# Editing a helical minibinder against a UBP-type domain

The target was a UBP-type domain-containing protein from Galactobacter valiniphilus: MSDDLSEFIDPSAVPSGTGCKECSAEGGWWFHLRRCTKCGHIGCCDSSPSQHARRHWEETGHRVLTSFEPGEEWYFDWQTGDGFDAGPRLADPQHHPLDQPAPGPASRVPANWQDLLHG

The starting design was a minibinder of 73 residues: SLERELAREHEAMFRALKEDPSLSRGQRQFRLSKHLEDLAYVVARRARSGAEGEEIYERLTALHRRFIAEFNQ

Predicted structure:
């Protein structure tokens, strides 16, 4: 643990929503969701067509995210490119709703969505 | 089958991560989650149909969630 990441983790930051913020505004879809631990931004993962979580990091410098997928408890540091163990418990909700599909939302996911993932 | 092949690959990754004493729990979980996304890409390219691909991915995800839970133990 070489860096102090506490400046990038605000436990009181509430998630921006249950889906990717930018995809929701643009009419797009996401594979998996990531939560910025600094401001609560919910963005789509790097395998998703739009990669909004990466774009959020590039635009803000907010270096840390956590998974917003049910059952996952990992944190990720964009600078090292690797996961790490959690800090304090973050503001609820801890993950997107259990009945929300991945990829989602169902109404916008194309039939060929698997062909559109980044490898 | 493609499903059994990819399930074995995911389990192998899980075991390698679990048994590596240099890794933290967070590194293990992240790397396994990345591996699941890599397998979703493989399913997209190798499944015979979209329906088969979705079925395989759903089953791999269920397996993955069991492995993630084991890292918390």

The binder met the target through its second and third helices. The site included an acidic stretch (Glu72, Glu73, Asp82, Asp85) around Trp74, a polar patch formed by His32, Arg34 and Ser47, and the aromatic rings of Phe31 and Trp113. All structures and binding effects were computed, not measured. Each candidate was made by editing the best design so far and was then compared with it.

## 1. Ala44Arg

According to the model, Ala44Arg likely diminished binding. The binder's alanine, in helix 2, had rested against target Gln114. Arginine kept that contact and added a salt bridge to target Asp115, so the contacts did not explain the loss. An exposed ion pair may simply repay too little of the cost of ordering a long side chain.

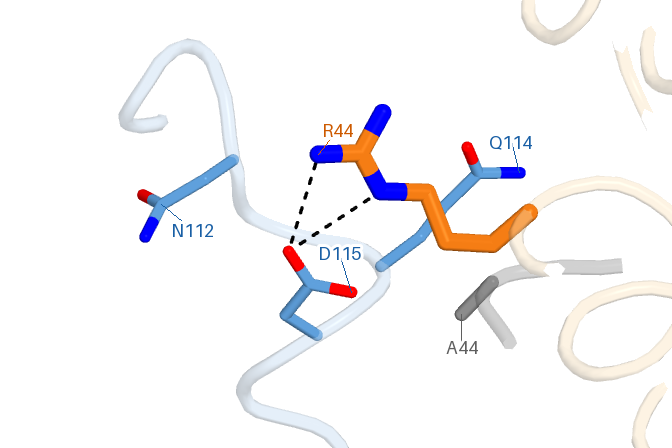
Ala44Arg near target Asn112, Gln114 and Asp115, with the old side chain in gray, the new one in orange and target residues in blue. These views use one predicted model apiece and draw its polar contacts as dashes; the discussion ignores those that don't recur across predictions.

## 2. His64Asn

For His64Asn, the predicted outcome was a loss of affinity. The histidine, in binder helix 3, had formed a hydrogen bond with target Glu72. Asparagine can also donate hydrogen bonds, but it hardly reached the carboxylate, which suggested that length mattered here.

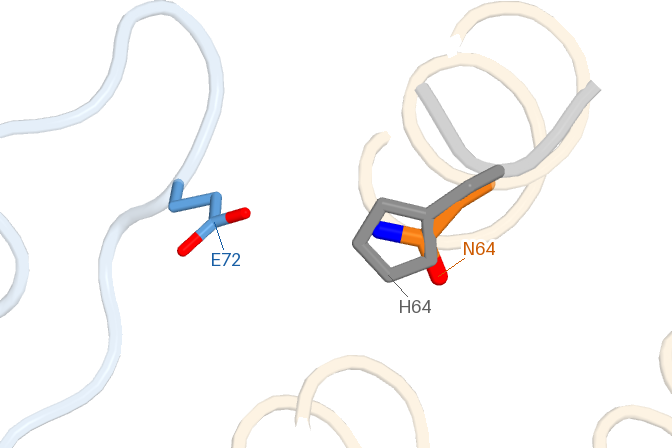
His64Asn beside target Glu72.

## 3. Ala40Ile

With Ala40Ile, the best design so far was predicted to be outperformed by a wide margin. Alanine, in binder helix 2, had touched only target Phe31, whereas isoleucine reached Trp113 as well. The larger aliphatic group probably filled space between the two rings and buried more nonpolar surface. The edit was carried forward.

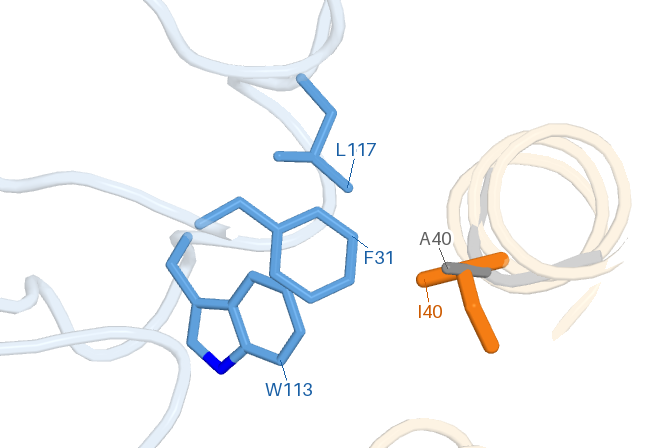
Ala40Ile among target Phe31, Trp113 and Leu117.

## 4. Ser33Ala

The model indicated that Ser33Ala likely had little effect on binding. The helix 2 serine had made hydrogen bonds to target Glu72 and Trp74. Alanine lost both but still lay against Trp74, so the bonds apparently offered little advantage over bonds to water. Serine was retained.

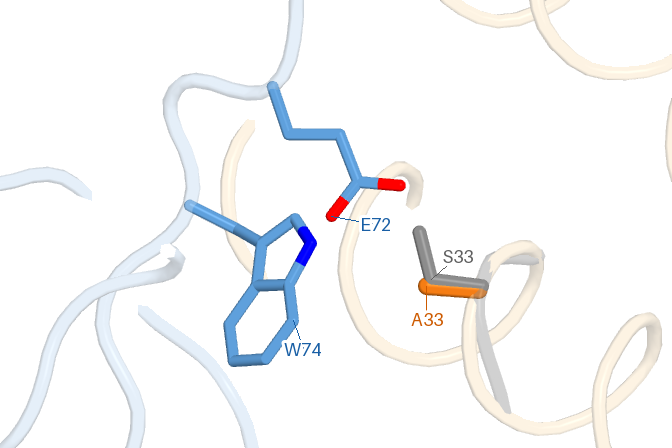
Ser33Ala beside target Glu72 and Trp74.

## 5. Glu37Trp

The predicted result of Glu37Trp was a large loss of affinity. From helix 2, the glutamate had formed a salt bridge with target Arg34 and hydrogen bonds with His32 and Ser47. Tryptophan leaned on target Arg34 and Trp74 but replaced none of these bonds. Bulk seemed a poor substitute for a carboxylate serving several partners.

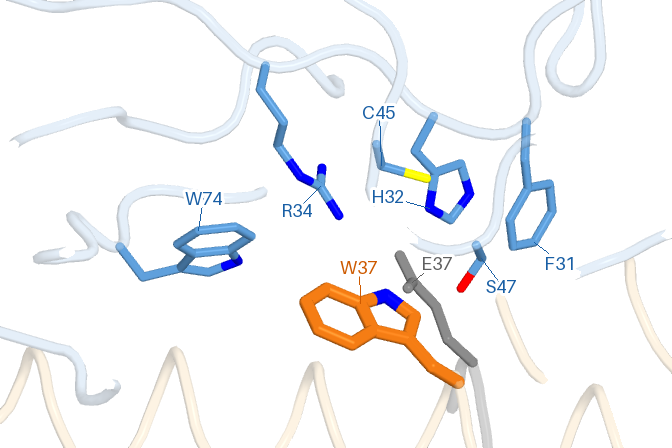
Glu37Trp among target Phe31, His32, Arg34, Cys45, Ser47 and Trp74.

## 6. Tyr57His

Once Tyr57His was introduced, the best design so far was surpassed in predicted binding. Histidine, in helix 3, kept the tyrosine's contacts with target Phe31 and Trp113, but gave up packing on Pro103 and a hydrogen bond to the Ala102 backbone. Meanwhile, binder Ile40 reached target Leu117, and binder Glu37 settled against target Phe31 and Ser47. The smaller ring may have let its neighbors seat better. The edit was kept.

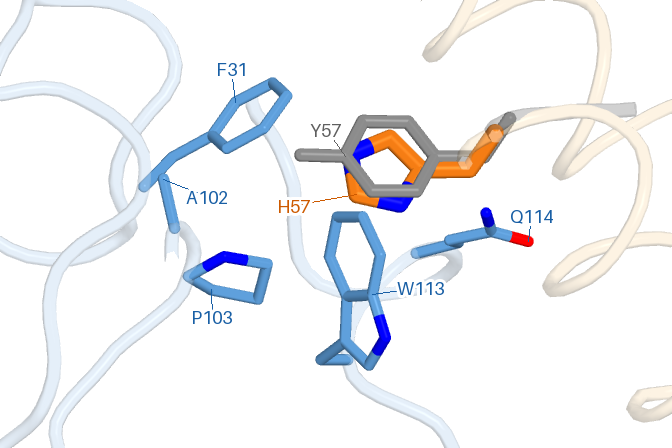
Tyr57His near target Phe31, Ala102, Pro103 and Trp113.

## 7. Glu37Arg

By the model's account, Glu37Arg likely weakened binding severely. Arginine kept a hydrogen bond to target Ser47, but lost the one to His32 and put a positive charge beside Arg34, where a salt bridge had been. Together with the tryptophan result, this pointed to a need for the acidic group.

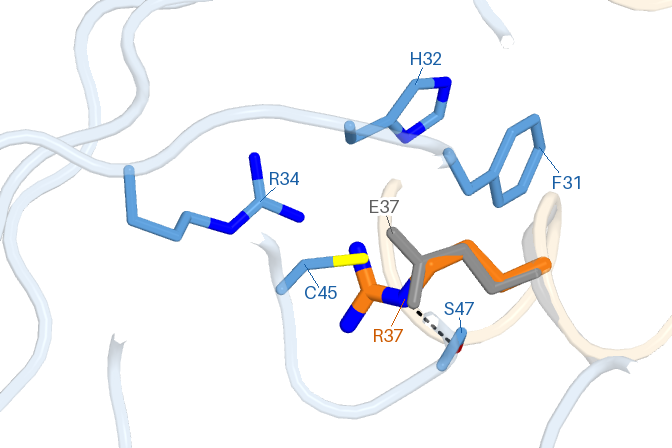
Glu37Arg near target Phe31, His32, Arg34 and Ser47.

## 8. Gly26Tyr + Gln29Ile + Glu54Tyr + His57Trp

For Gly26Tyr + Gln29Ile + Glu54Tyr + His57Trp, the forecast was reduced affinity. In helix 2, Tyr26 packed on target Glu73 and Asp85 but lacked the glycine's backbone hydrogen bond to Asp85, and Ile29 lost the glutamine's bonds to the target backbone. In helix 3, both new rings were out of contact with target Trp113: Tyr54 lay on target Pro101, Pro103 and Val109, and Trp57 on Phe31. The whole binder shifted, and no single edit could be blamed.

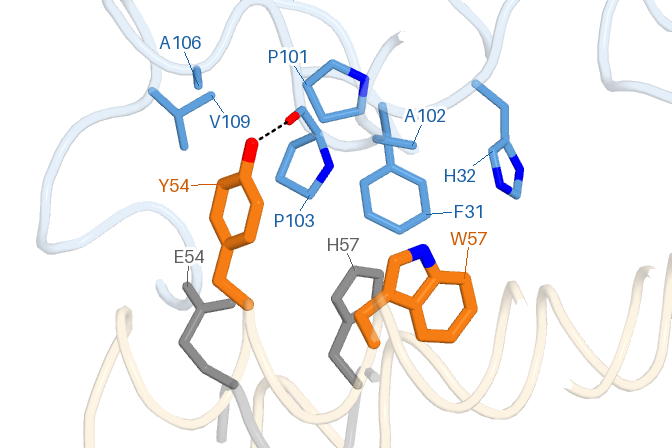
Glu54Tyr and His57Trp near target Phe31, His32, Pro101, Pro103 and Val109.

## 9. Glu37Arg + Ala44Glu + Arg45Tyr + Ile68Thr

Against Glu37Arg + Ala44Glu + Arg45Tyr + Ile68Thr, the best design so far was predicted to remain much the better binder. Previously, binder Ala44 had rested on target Gln114, with Arg45 at the fringe, and binder Ile68 on target Glu72. The candidate could not be placed reliably, so its new contacts were unknown. Glu37Arg had been very damaging alone and may have been enough to explain the result.

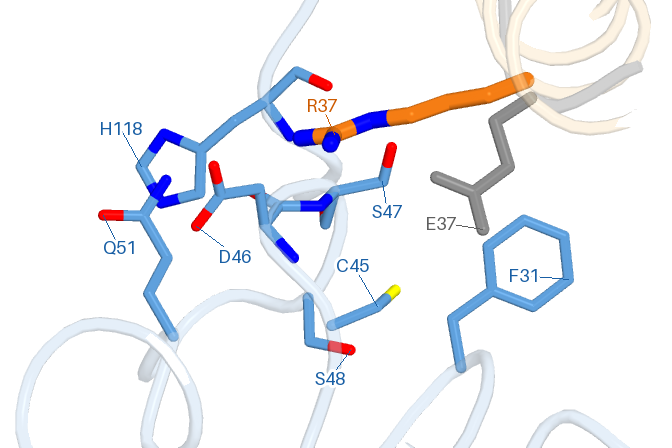
Glu37Arg, with the candidate laid onto the earlier design's pose, near target Phe31, Cys45, Asp46 and Ser47.

## 10. Val43Ile

Modelling suggested that Val43Ile lowered affinity. The helix 2 valine had only grazed target Gln114, and isoleucine packed against it, but binder His57 lost contact with target Phe31. Extra bulk at this edge may have disturbed more useful packing nearby.

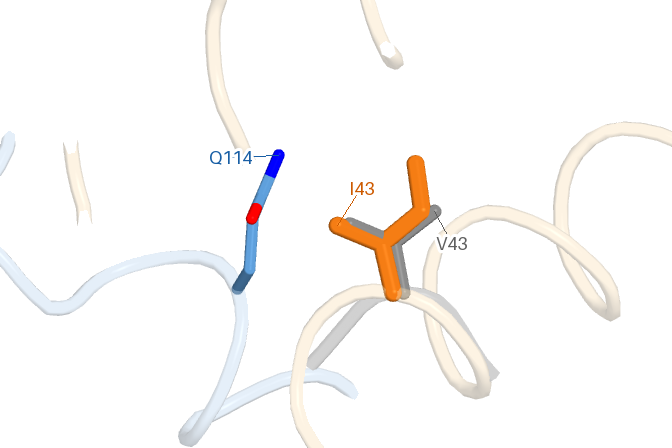
Val43Ile beside target Gln114.

## 11. Tyr41Phe

For Tyr41Phe, the prediction was essentially unchanged affinity. The helix 2 ring still lay on target His118 and Gly119, although it lost contact with Leu117. The hydroxyl therefore appeared dispensable. Tyrosine stayed in the design.

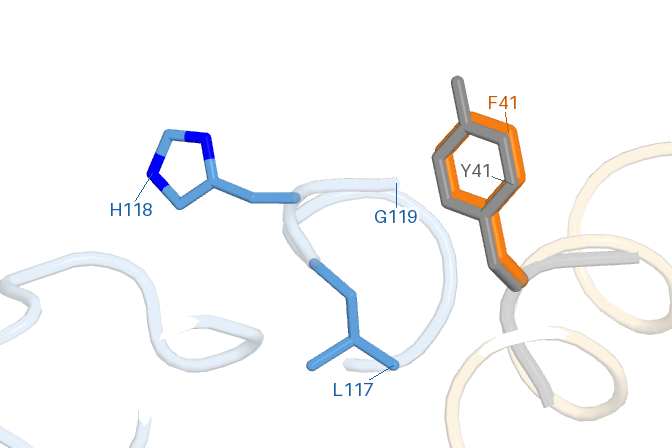
Tyr41Phe beside target Leu117, His118 and Gly119.

## 12. Ile40Ala + Tyr41Ile + Glu54Arg + His57Tyr

With Ile40Ala + Tyr41Ile + Glu54Arg + His57Tyr, the best design so far stayed far ahead in predicted binding. Ala40 no longer reached target Trp113 or Leu117, and Ile41 lost target His118. Arg54 only brushed target Trp113, which the glutamate had packed against and hydrogen-bonded. Tyr57 gained a bond to target His32. Undoing two earlier improvements probably contributed, but the edits' shares could not be separated.

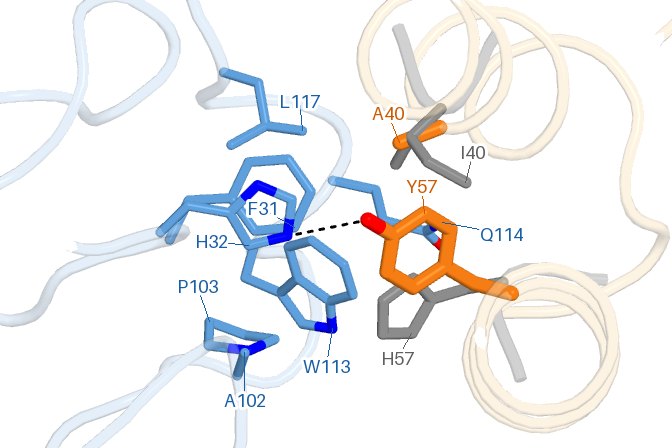
His57Tyr and Ile40Ala near target Phe31, His32, Trp113 and Leu117.

## 13. Glu54Leu

In the model, Glu54Leu likely left binding about the same. Leucine gave up the glutamate's hydrogen bond to target Trp113, but still packed on the ring and also reached Pro103. Nonpolar contact apparently compensated for the polar bond. The edit was not adopted.

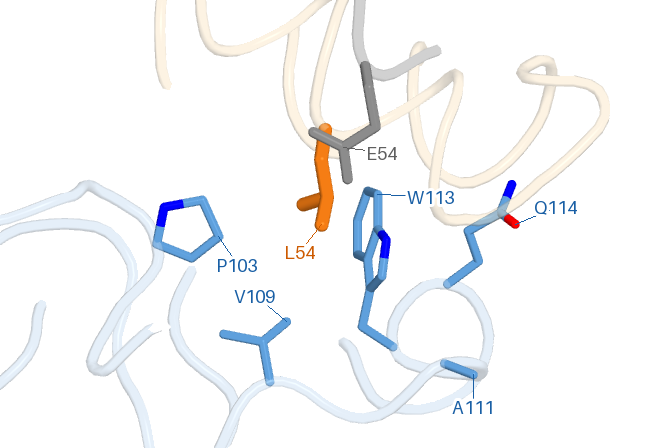
Glu54Leu near target Pro103, Val109 and Trp113.

## 14. Gln29Ile

The computed outcome of Gln29Ile was a steep fall in affinity. The helix 2 glutamine had hydrogen-bonded to the backbone of target Glu73 and Trp74. Isoleucine still touched Trp74 but could make neither bond, and the salt bridge from binder Arg25 to target Glu73 also disappeared. The amide probably anchored this end of the helix to the target.

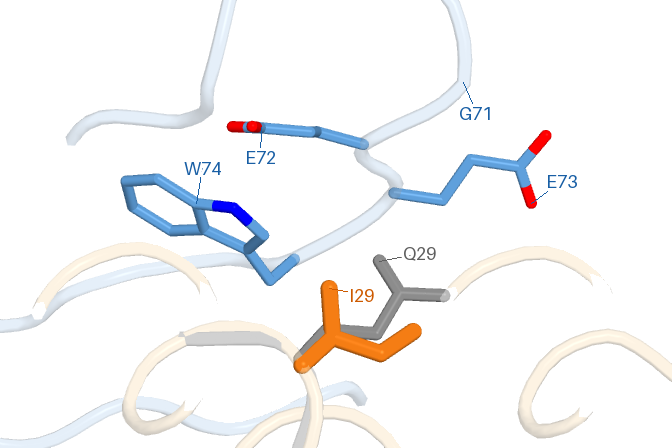
Gln29Ile beside target Gly71, Glu72, Glu73 and Trp74.

## 15. Ile40Ala + Val43Ile + Glu54Arg + His57Tyr

Compared with Ile40Ala + Val43Ile + Glu54Arg + His57Tyr, the best design so far was expected to bind better. Binder positions 40, 54 and 57 all lost their packing on target Trp113, while Ile43 scarcely touched target Gln114. The decline was milder than for candidate 12, which had Tyr41Ile in place of Val43Ile. This hinted that the ring at binder position 41 was useful, although the comparison did not isolate it.

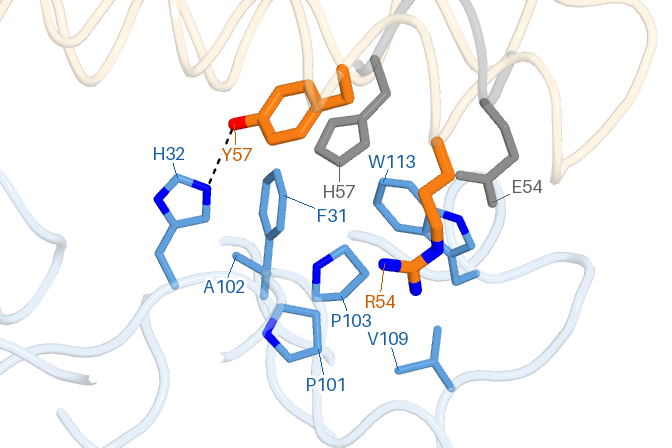
His57Tyr and Glu54Arg near target Phe31, His32, Pro103, Val109 and Trp113.

## 16. Glu54Ala

The model implied that Glu54Ala reduced binding. Alanine lost both the hydrogen bond and the packing with target Trp113. Since leucine had lost the same bond without penalty, covering the ring seemed to be this position's main job.

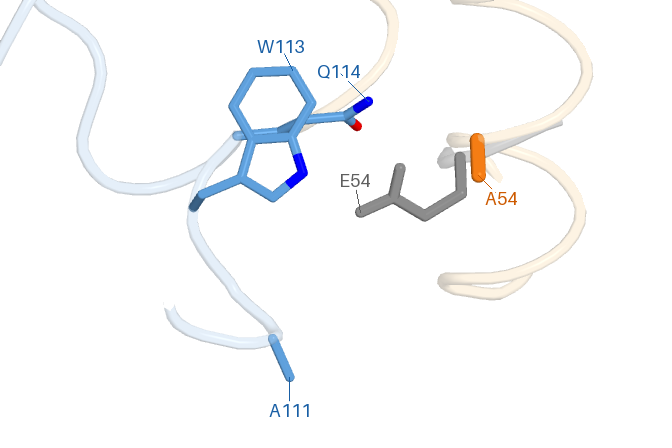
Glu54Ala near target Ala111, Trp113 and Gln114.

## 17. Gln27Lys + Arg31Glu + Val43Thr + Glu54Ile

For Gln27Lys + Arg31Glu + Val43Thr + Glu54Ile, the predicted outcome was a gain of affinity. Lys27 exchanged a hydrogen bond to target Asp82 for packing on Gly83, and binder Glu31 lost the arginine's salt bridge to Asp82. Thr43, like valine, only skimmed target Gln114. Ile54 packed on target Pro103 and Trp113, much as leucine had done without benefit. The contacts did not clearly explain the gain, and all four edits were carried forward together.

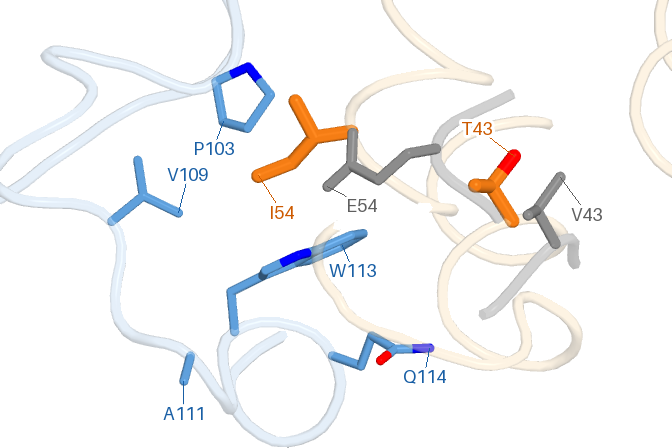
Glu54Ile and Val43Thr near target Pro103, Val109, Trp113 and Gln114.

## The resulting design

Candidate 17 was the best overall: SLERELAREHEAMFRALKEDPSLSRGKRQFELSKHLEDLIYVTARRARSGAEGIEIHERLTALHRRFIAEFNQ

It carried Gln27Lys + Arg31Glu + Ala40Ile + Val43Thr + Tyr57His + Glu54Ile. It was predicted to bind far better than the starting design, and its interface was modelled with confidence.

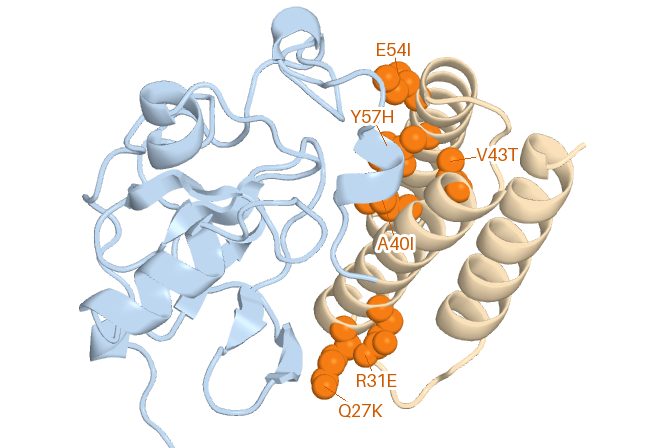
The final complex, with the target in pale blue, the binder in pale orange and side chains that differ from the start as orange spheres.

## What the target wanted from a binder

The predictions favored keeping three polar side chains on the binder: Glu37 against target His32, Arg34 and Ser47; Gln29 against the backbone of target Glu73 and Trp74; and His64 against target Glu72. Around target Phe31 and Trp113, they favored isoleucine over alanine at binder position 40, histidine over tyrosine at 57, and a side chain at 54 that packed on the tryptophan, as glutamate, leucine and isoleucine did.

Either tyrosine or phenylalanine served at binder position 41, and either serine or alanine at 33. The salt bridge to target Asp82 could be given up, at least in combination with other edits.

The changes to avoid, on these predictions, were a bulky or positive residue at binder position 37, loss of the amide at 29, shorter side chains at 54 or 64, and larger ones at 43 or 44, beside target Gln114.